Target, a DUF2508 domain-containing protein from unclassified Eubacteriales: MLIGKKIVPSSKENIMIMESVNKARKELDMAYKNFDNVSDTDLVDCYIYEVQSIQKKYEYLLKQAKKLNFI

Starting nanobody: QVQLQESGGGLVQPGGSLRLSCAASGRISSILAGSWFRQAPGKEREFVATAIGDRDKTFYADSVQGRFTVSRDNAKNTVYLQMNSLKPEDTAVYYCAIILRDSDGVILPYWGQGTQVTVSS

The two are predicted to dock like this:
Amino acid sequence: MLIGKKIVPSSKENIMIMESVNKARKELDMAYKNFDNVSDTDLVDCYIYEVQSIQKKYEYLLKQAKKLNFI
Amino acid sequence: QVQLQESGGGLVQPGGSLRLSCAASGRISSILAGSWFRQAPGKEREFVATAIGDRDKTFYADSVQGRFTVSRDNAKNTVYLQMNSLKPEDTAVYYCAIILRDSDGVILPYWGQGTQVTVSS
């Protein structure tokens, strides 16, 4: 029941997905704050990769939320 | 949606200079950080330089310290890399990475397509 039709998820699924999206946004904010506070050059790319990793999770979750935009 | 446009690469002799630019366009509230990475054939991508935050902190890889200067023009949403005293070992594809706040307030990183820099006699 997928192509061209949207699955109408339960109220719990909607809440869980939105909570996950909001959590990922907060993780992005925190990752940037950590990067902004970096003092050791050896850690610069570590923080950049951390932001990128969280971005990938955020984009995945946002795609899941968009699949449910009928909700 | 945000797009990055990189420019300024090319072929240069040892000892020469190039200035790379990375301009961000789209739904942008502010630029938070601008970074440069490079990848030579057969090697892993490596960090080059970054400019971070409101205090304009800069960091450089040891291999480029004193030769390269990273800077930002926040009014133009553009990050620059001035590369002086270029050496053959600087030959690589250079990628910009911009961390920005979009118009929805989300902090996100964006990567450029890469621009080739070749240092050869």

All structures and binding outcomes here are predicted by computation, and none is measured in an experiment.

## Candidate 1

Problem: What happens when the binder's CDR2 changes T to W at position 50 and F to N at position 59?

Solution: The model finds binding far less likely, and the starting design remains the parent. There, binder T50 rests against target V44, while binder F59 covers target V38, S39, T41 and V44. Tryptophan may crowd this patch and asparagine may cover it poorly, but the candidate cannot be placed reliably enough to tell.

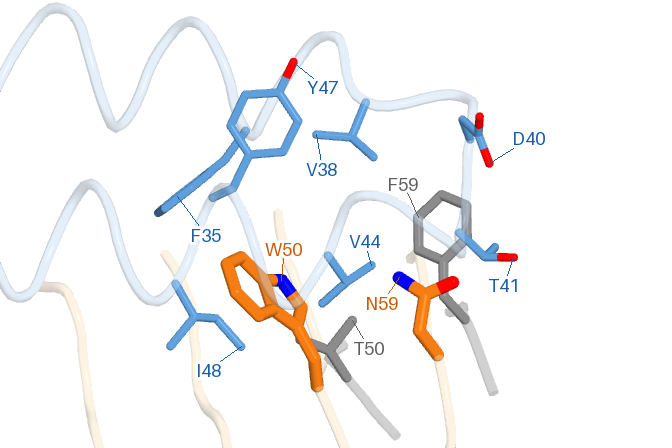
T to W at position 50 and F to N at position 59 near target V38, T41 and V44, with old side chains gray, new ones orange and target residues blue. Here and below, any dashes link polar atoms that lie close in one sampled model; the text counts only contacts that most of the models share.

## Candidate 2

Problem: How does the binder fare with K to E at position 57 (CDR2) and V to I at position 106 (CDR3)?

Solution: It is far less likely to bind, by the model, and is dropped. The parent's K57 hydrogen-bonds to the backbone of target D36, and its V106 meets target R25 and Y58. Glutamate cannot donate that bond and may repel the aspartate, though the new geometry is uncertain and neither mutation is isolated.

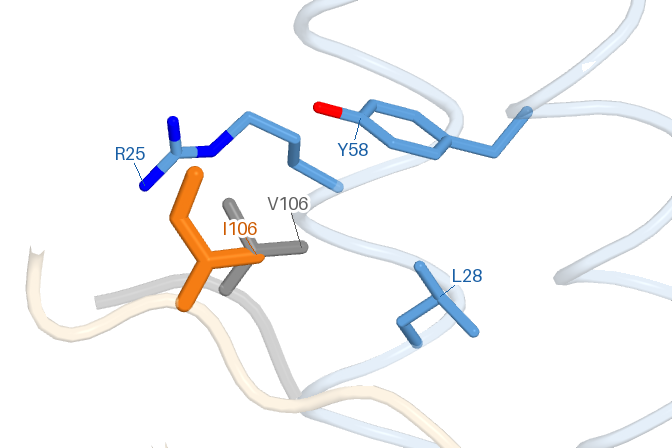
V to I at position 106, overlaid on the parent's pose beside target R25, L28 and Y58.

## Candidate 3

Problem: What follows from F to G at position 59 with L to F at position 108, in CDR3?

Solution: Binding is predicted to be less likely, so the parent stays. Glycine removes the ring lying across target V38 and V44, while phenylalanine enlarges a side chain that touches target Y58. Either could matter, and no dependable structure separates them.

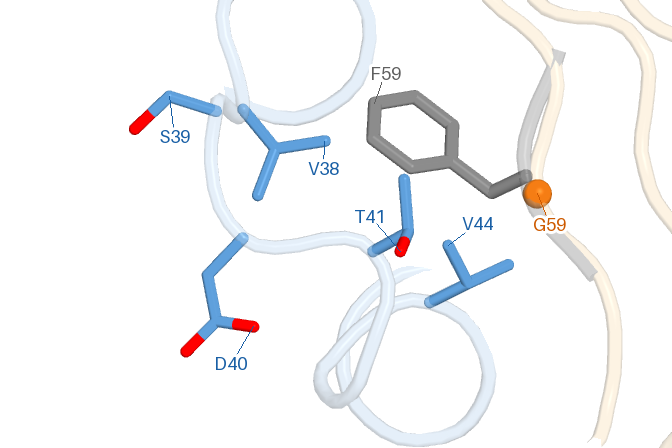
F to G at position 59 near target V38, S39, T41 and V44.

## Candidate 4

Problem: The binder takes I to K at position 52 (CDR2) and I to M at position 107 (CDR3). What is the effect?

Solution: The modelled chance of binding falls sharply, and neither mutation is kept. The parent's I52 lies against target F35 and D36, and its I107 against target D29 and Y32. Flexible chains may fit these spots less well than branched ones, although the candidate's placement is unresolved.

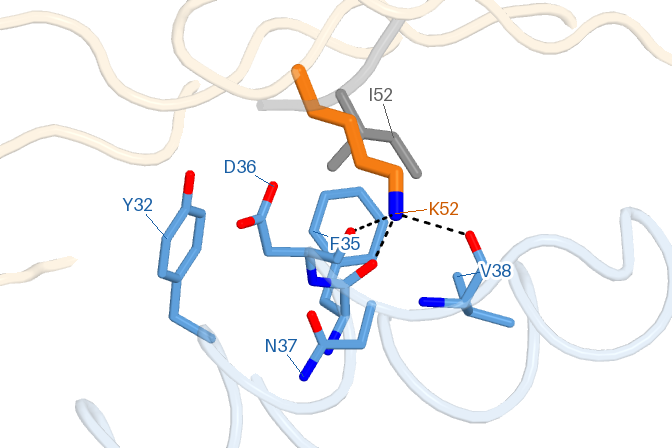
I to K at position 52 near target Y32, F35 and D36.

## Candidate 5

Problem: How does I to A at position 52 with F to T at position 59 compare with the parent?

Solution: By the model, this candidate is much less likely to bind, and the parent stands. No convincing complex emerges. Both side chains shrink, which plausibly leaves the nonpolar surface of target F35, V38 and V44 less covered.

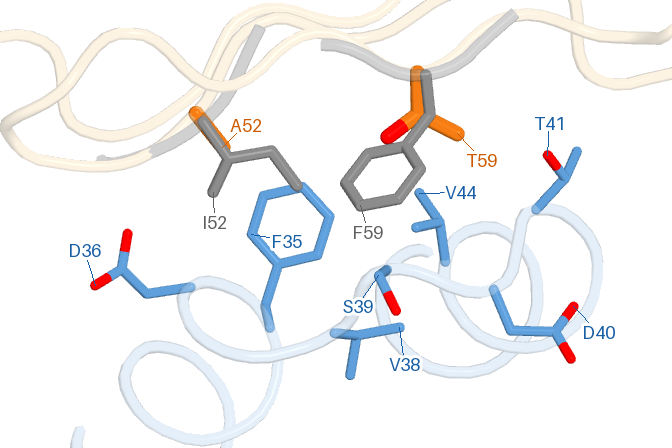
I to A at position 52 and F to T at position 59 near target F35, V38 and V44.

## Candidate 6

Problem: What does F to S at position 59 do alone?

Solution: It makes binding far less likely in the model and is discarded. Although the resulting pose is uncertain, the single mutation suggests that this particular parent depends on the ring's contact with target V38, S39, T41 and V44.

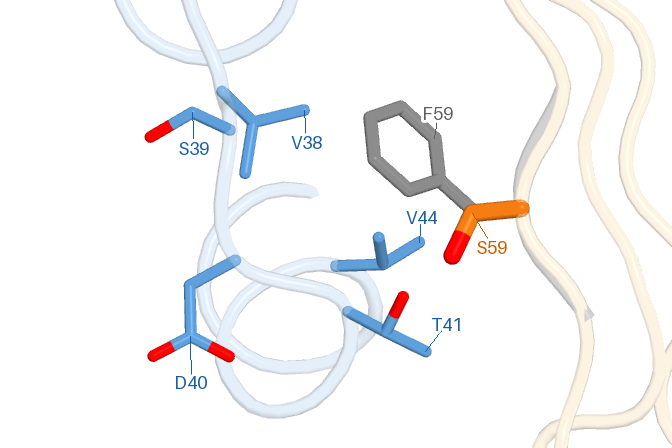
F to S at position 59, overlaid on the parent's pose near target V38, T41 and V44.

## Candidate 7

Problem: What comes of I to Q at position 52 and I to Y at position 107?

Solution: Predicted binding becomes much less likely, leaving the parent in place. Glutamine would bring a polar amide beside target F35, and tyrosine a bulky ring beside target D29 and Y32. Without a trustworthy structure, both remain possible causes.

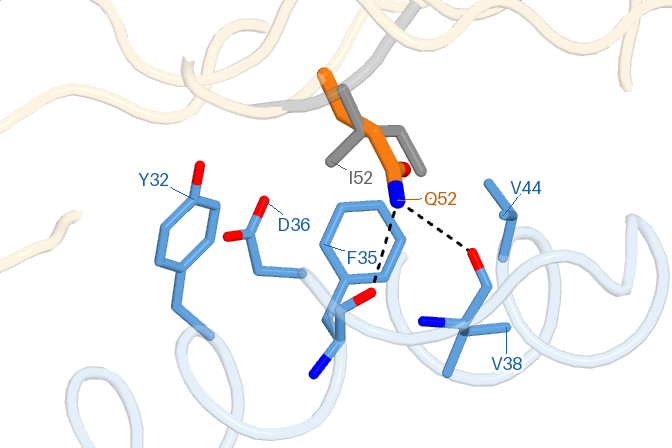
I to Q at position 52 near target F35, D36 and V38.

## Candidate 8

Problem: How does the binder respond to K to R at position 57?

Solution: It is far more likely to bind, by the model, and becomes the parent. Lysine hydrogen-bonds to the backbone of target D36, whereas arginine reaches the backbones of both D36 and V38. Its broad guanidinium group probably bridges the two sites while preserving the positive charge.

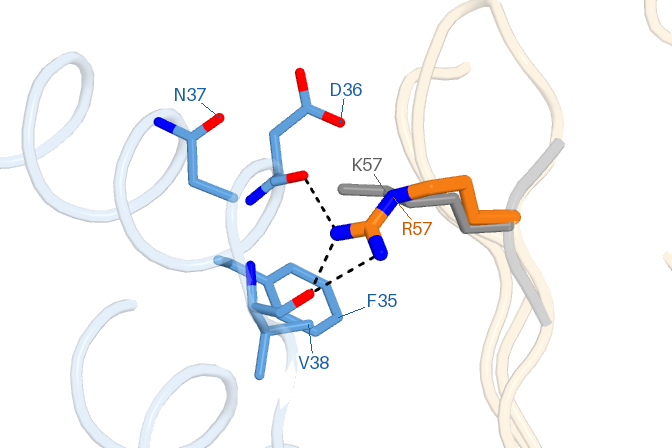
K to R at position 57 near target D36, N37 and V38.

## Candidate 9

Problem: What results from L to V at position 32 (CDR1) and V to M at position 106?

Solution: The model rates binding far less likely, so both are dropped. In the parent, binder L32 leans on target Y32 and hydrogen-bonds to it through its own backbone. Valine may fall short of that ring, or methionine may fit poorly by target R25 and Y58, but the structure is too uncertain to decide.

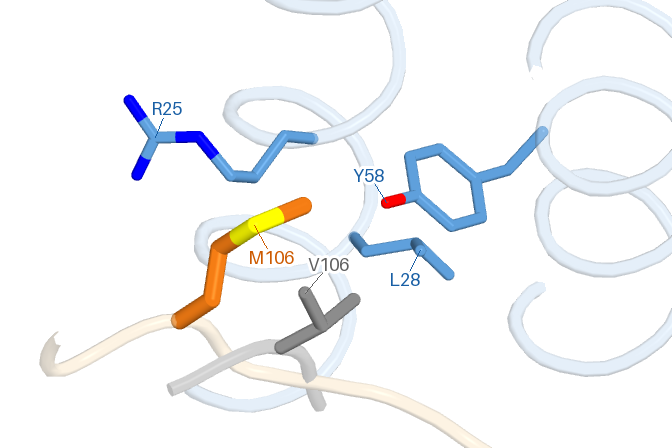
V to M at position 106 near target R25, L28 and Y58.

## Candidate 10

Problem: What is expected from R to H at position 57 and R to A at position 101, in CDR3?

Solution: The computed likelihood of binding drops steeply, and the parent is retained. Binder R101 only grazes target D29, so suspicion falls on histidine, which is shorter, mostly neutral and may miss the backbones of target D36 and V38. No reliable pose confirms this.

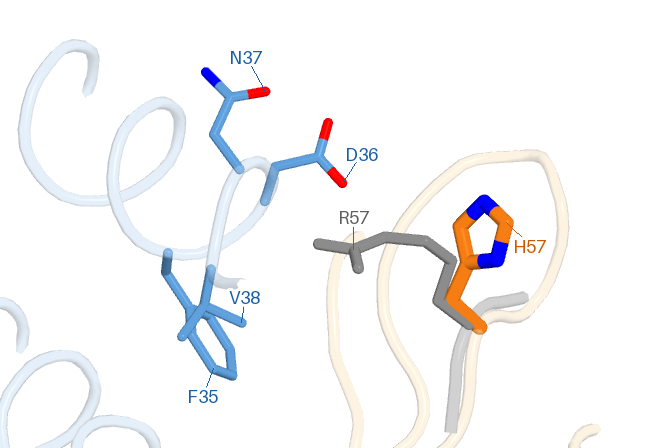
R to H at position 57, overlaid on the parent's pose near target D36 and V38.

## Candidate 11

Problem: How do F to K at position 59 and P to S at position 109, in CDR3, affect the binder?

Solution: Together they make it more likely to bind in the model, and both carry forward. Binder K59 keeps only the contact with target T41. Binder S109 retains proline's contact with target V51 and backbone bond to target Q55, and trades other packing for a hydrogen bond to the backbone of target Q52.

Elsewhere, binder R57 exchanges its bond to target V38 for a salt bridge with target D36, and binder R45 hydrogen-bonds to target Y49. Binder F37 replaces T50 against target V44, while binder W111 leaves target Q52. The new polar links may offset the lost packing, but neither mutation can be credited alone.

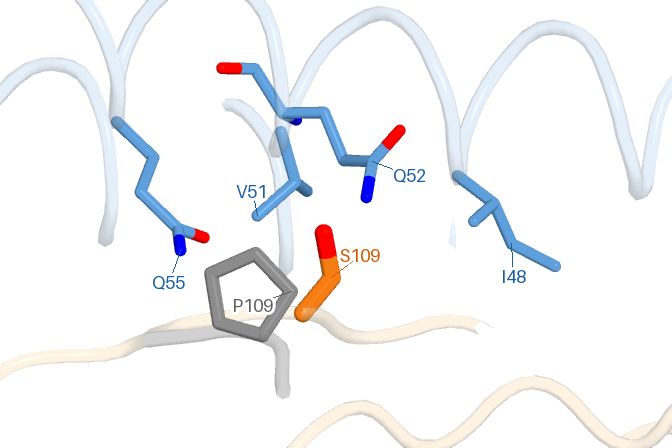
P to S at position 109 near target V51, Q52 and Q55.

## Candidate 12

Problem: What happens with I to F at position 52 and K to S at position 59?

Solution: Binding is about as likely as before, by the model, so the parent stays. Binder F52 keeps target F35 and D36 and adds V38, while binder S59 scarcely reaches target T41. Among other shifts, binder R57 regains its bond to target V38 but loses its salt bridge. Gains and losses appear to cancel, and serine's cost at position 59 seems to depend on its surroundings.

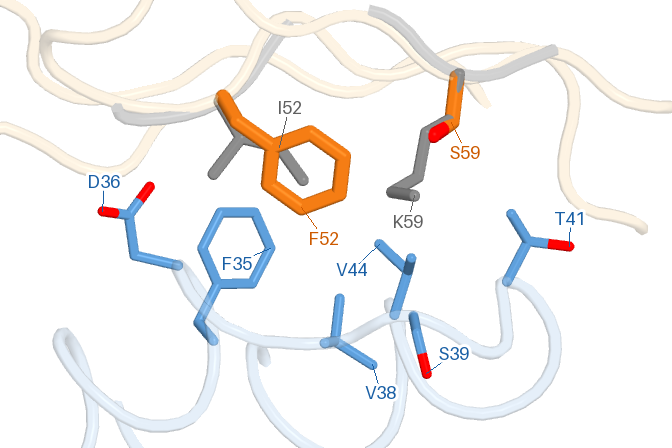
I to F at position 52 and K to S at position 59 near target F35, V38 and T41.

## Candidate 13

Problem: What is the effect of I to P at position 107?

Solution: The predicted chance of binding barely moves, and proline is not adopted. It touches target L28, D29 and Y32 just as isoleucine does, suggesting that either compact nonpolar residue fits. Added contacts, including a salt bridge from binder R101 to target D29, bring no evident benefit.

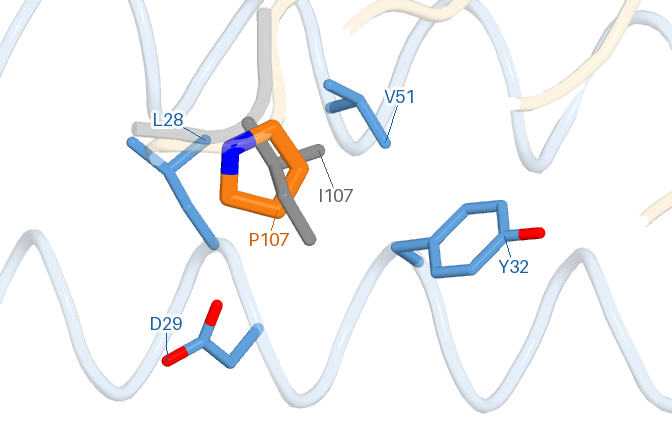
I to P at position 107 near target L28, D29 and Y32.

## Candidate 14

Problem: How does the binder fare with S to K at position 35 (CDR1) and I to K at position 52?

Solution: It is much less likely to bind, according to the model, and is set aside. The parent's S35 lightly brushes target F35, V44 and I48. Long, charged lysines may be hard to accommodate against this nonpolar surface, though their placement is unknown.

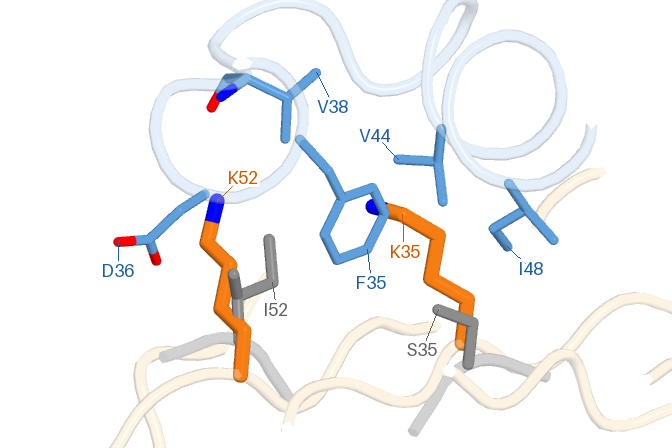
S to K at position 35 and I to K at position 52, overlaid on the parent's pose near target F35, V44 and I48.

## Candidate 15

Problem: What does L to R at position 108 do?

Solution: It leaves the modelled likelihood of binding essentially unchanged, and the parent remains. Arginine preserves leucine's contact with target Q55 and adds a salt bridge to target E59. The cost of drawing those charges out of water may cancel their attraction.

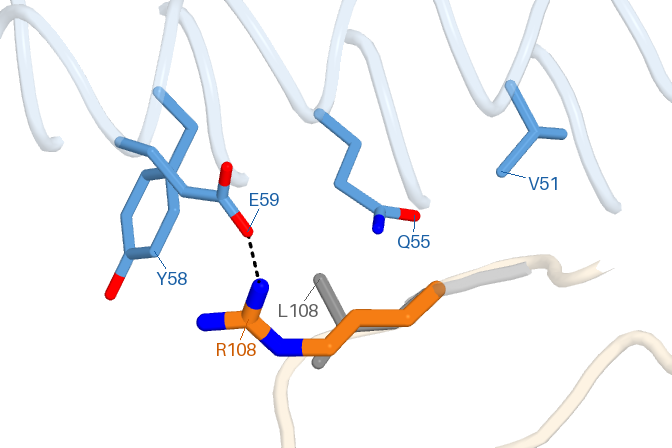
L to R at position 108 near target Q55, Y58 and E59.

## Candidate 16

Problem: What follows from K to F at position 59 and S to L at position 109?

Solution: The model finds binding more likely, and both mutations are kept. Binder F59 again spans target V38, S39, T41 and V44. Binder L109 gives up serine's hydrogen bond to target Q52 and contact with V51, instead nestling against target I48 and Q52 while keeping its backbone bond to Q55. Binder R57 swaps its salt bridge for the bond to target V38. Broader nonpolar contact may explain the pair's gain.

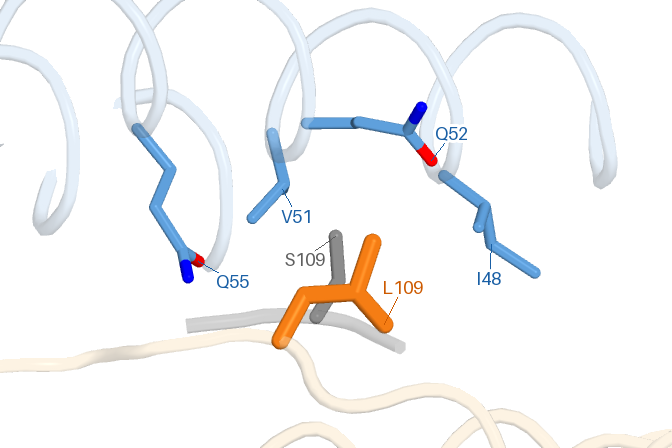
S to L at position 109 near target I48, Q52 and Q55.

## What this target wants

Candidate 16 is the best overall and is far more likely to bind than the start, by the model. Its net mutations are K to R at position 57 and P to L at position 109.

Final sequence: QVQLQESGGGLVQPGGSLRLSCAASGRISSILAGSWFRQAPGKEREFVATAIGDRDRTFYADSVQGRFTVSRDNAKNTVYLQMNSLKPEDTAVYYCAIILRDSDGVILLYWGQGTQVTVSS

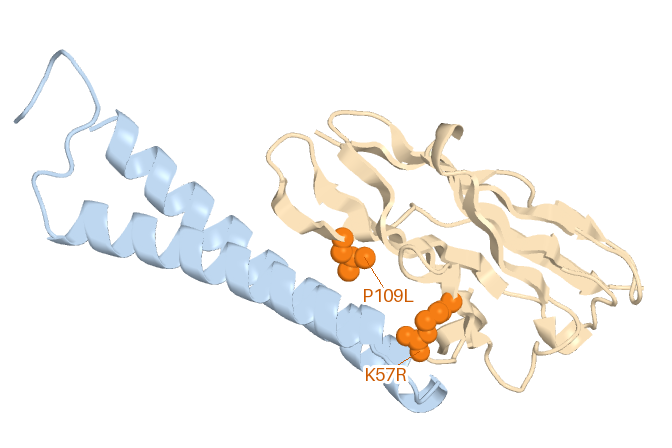
The final complex, with the target pale blue, the binder pale orange and the changed binder side chains R57 and L109 as orange spheres.

The predictions most clearly favor arginine at binder position 57, bonding to the backbones of target D36 and V38. Nearby, they favor isoleucine or phenylalanine at position 52 against target F35, and phenylalanine at position 59 over target V38 and V44, although that ring is dispensable in some combinations. Leucine at position 109 appears to suit target I48 and Q52.

Largely nonpolar binder residues supply the rest: L32, A33, I99 and I107 around target Y32 and F35; F37, F47 and T50 around target V44 and I48; V106 and L108 against target Y58; and W111 against target Y49.

The predictions disfavor candidates with glutamate or histidine at binder position 57, lysine, glutamine or alanine at 52, or large residues at 35 or 50, though each of these appears only alongside a second mutation. An extra salt bridge alone does not make predicted binding more likely.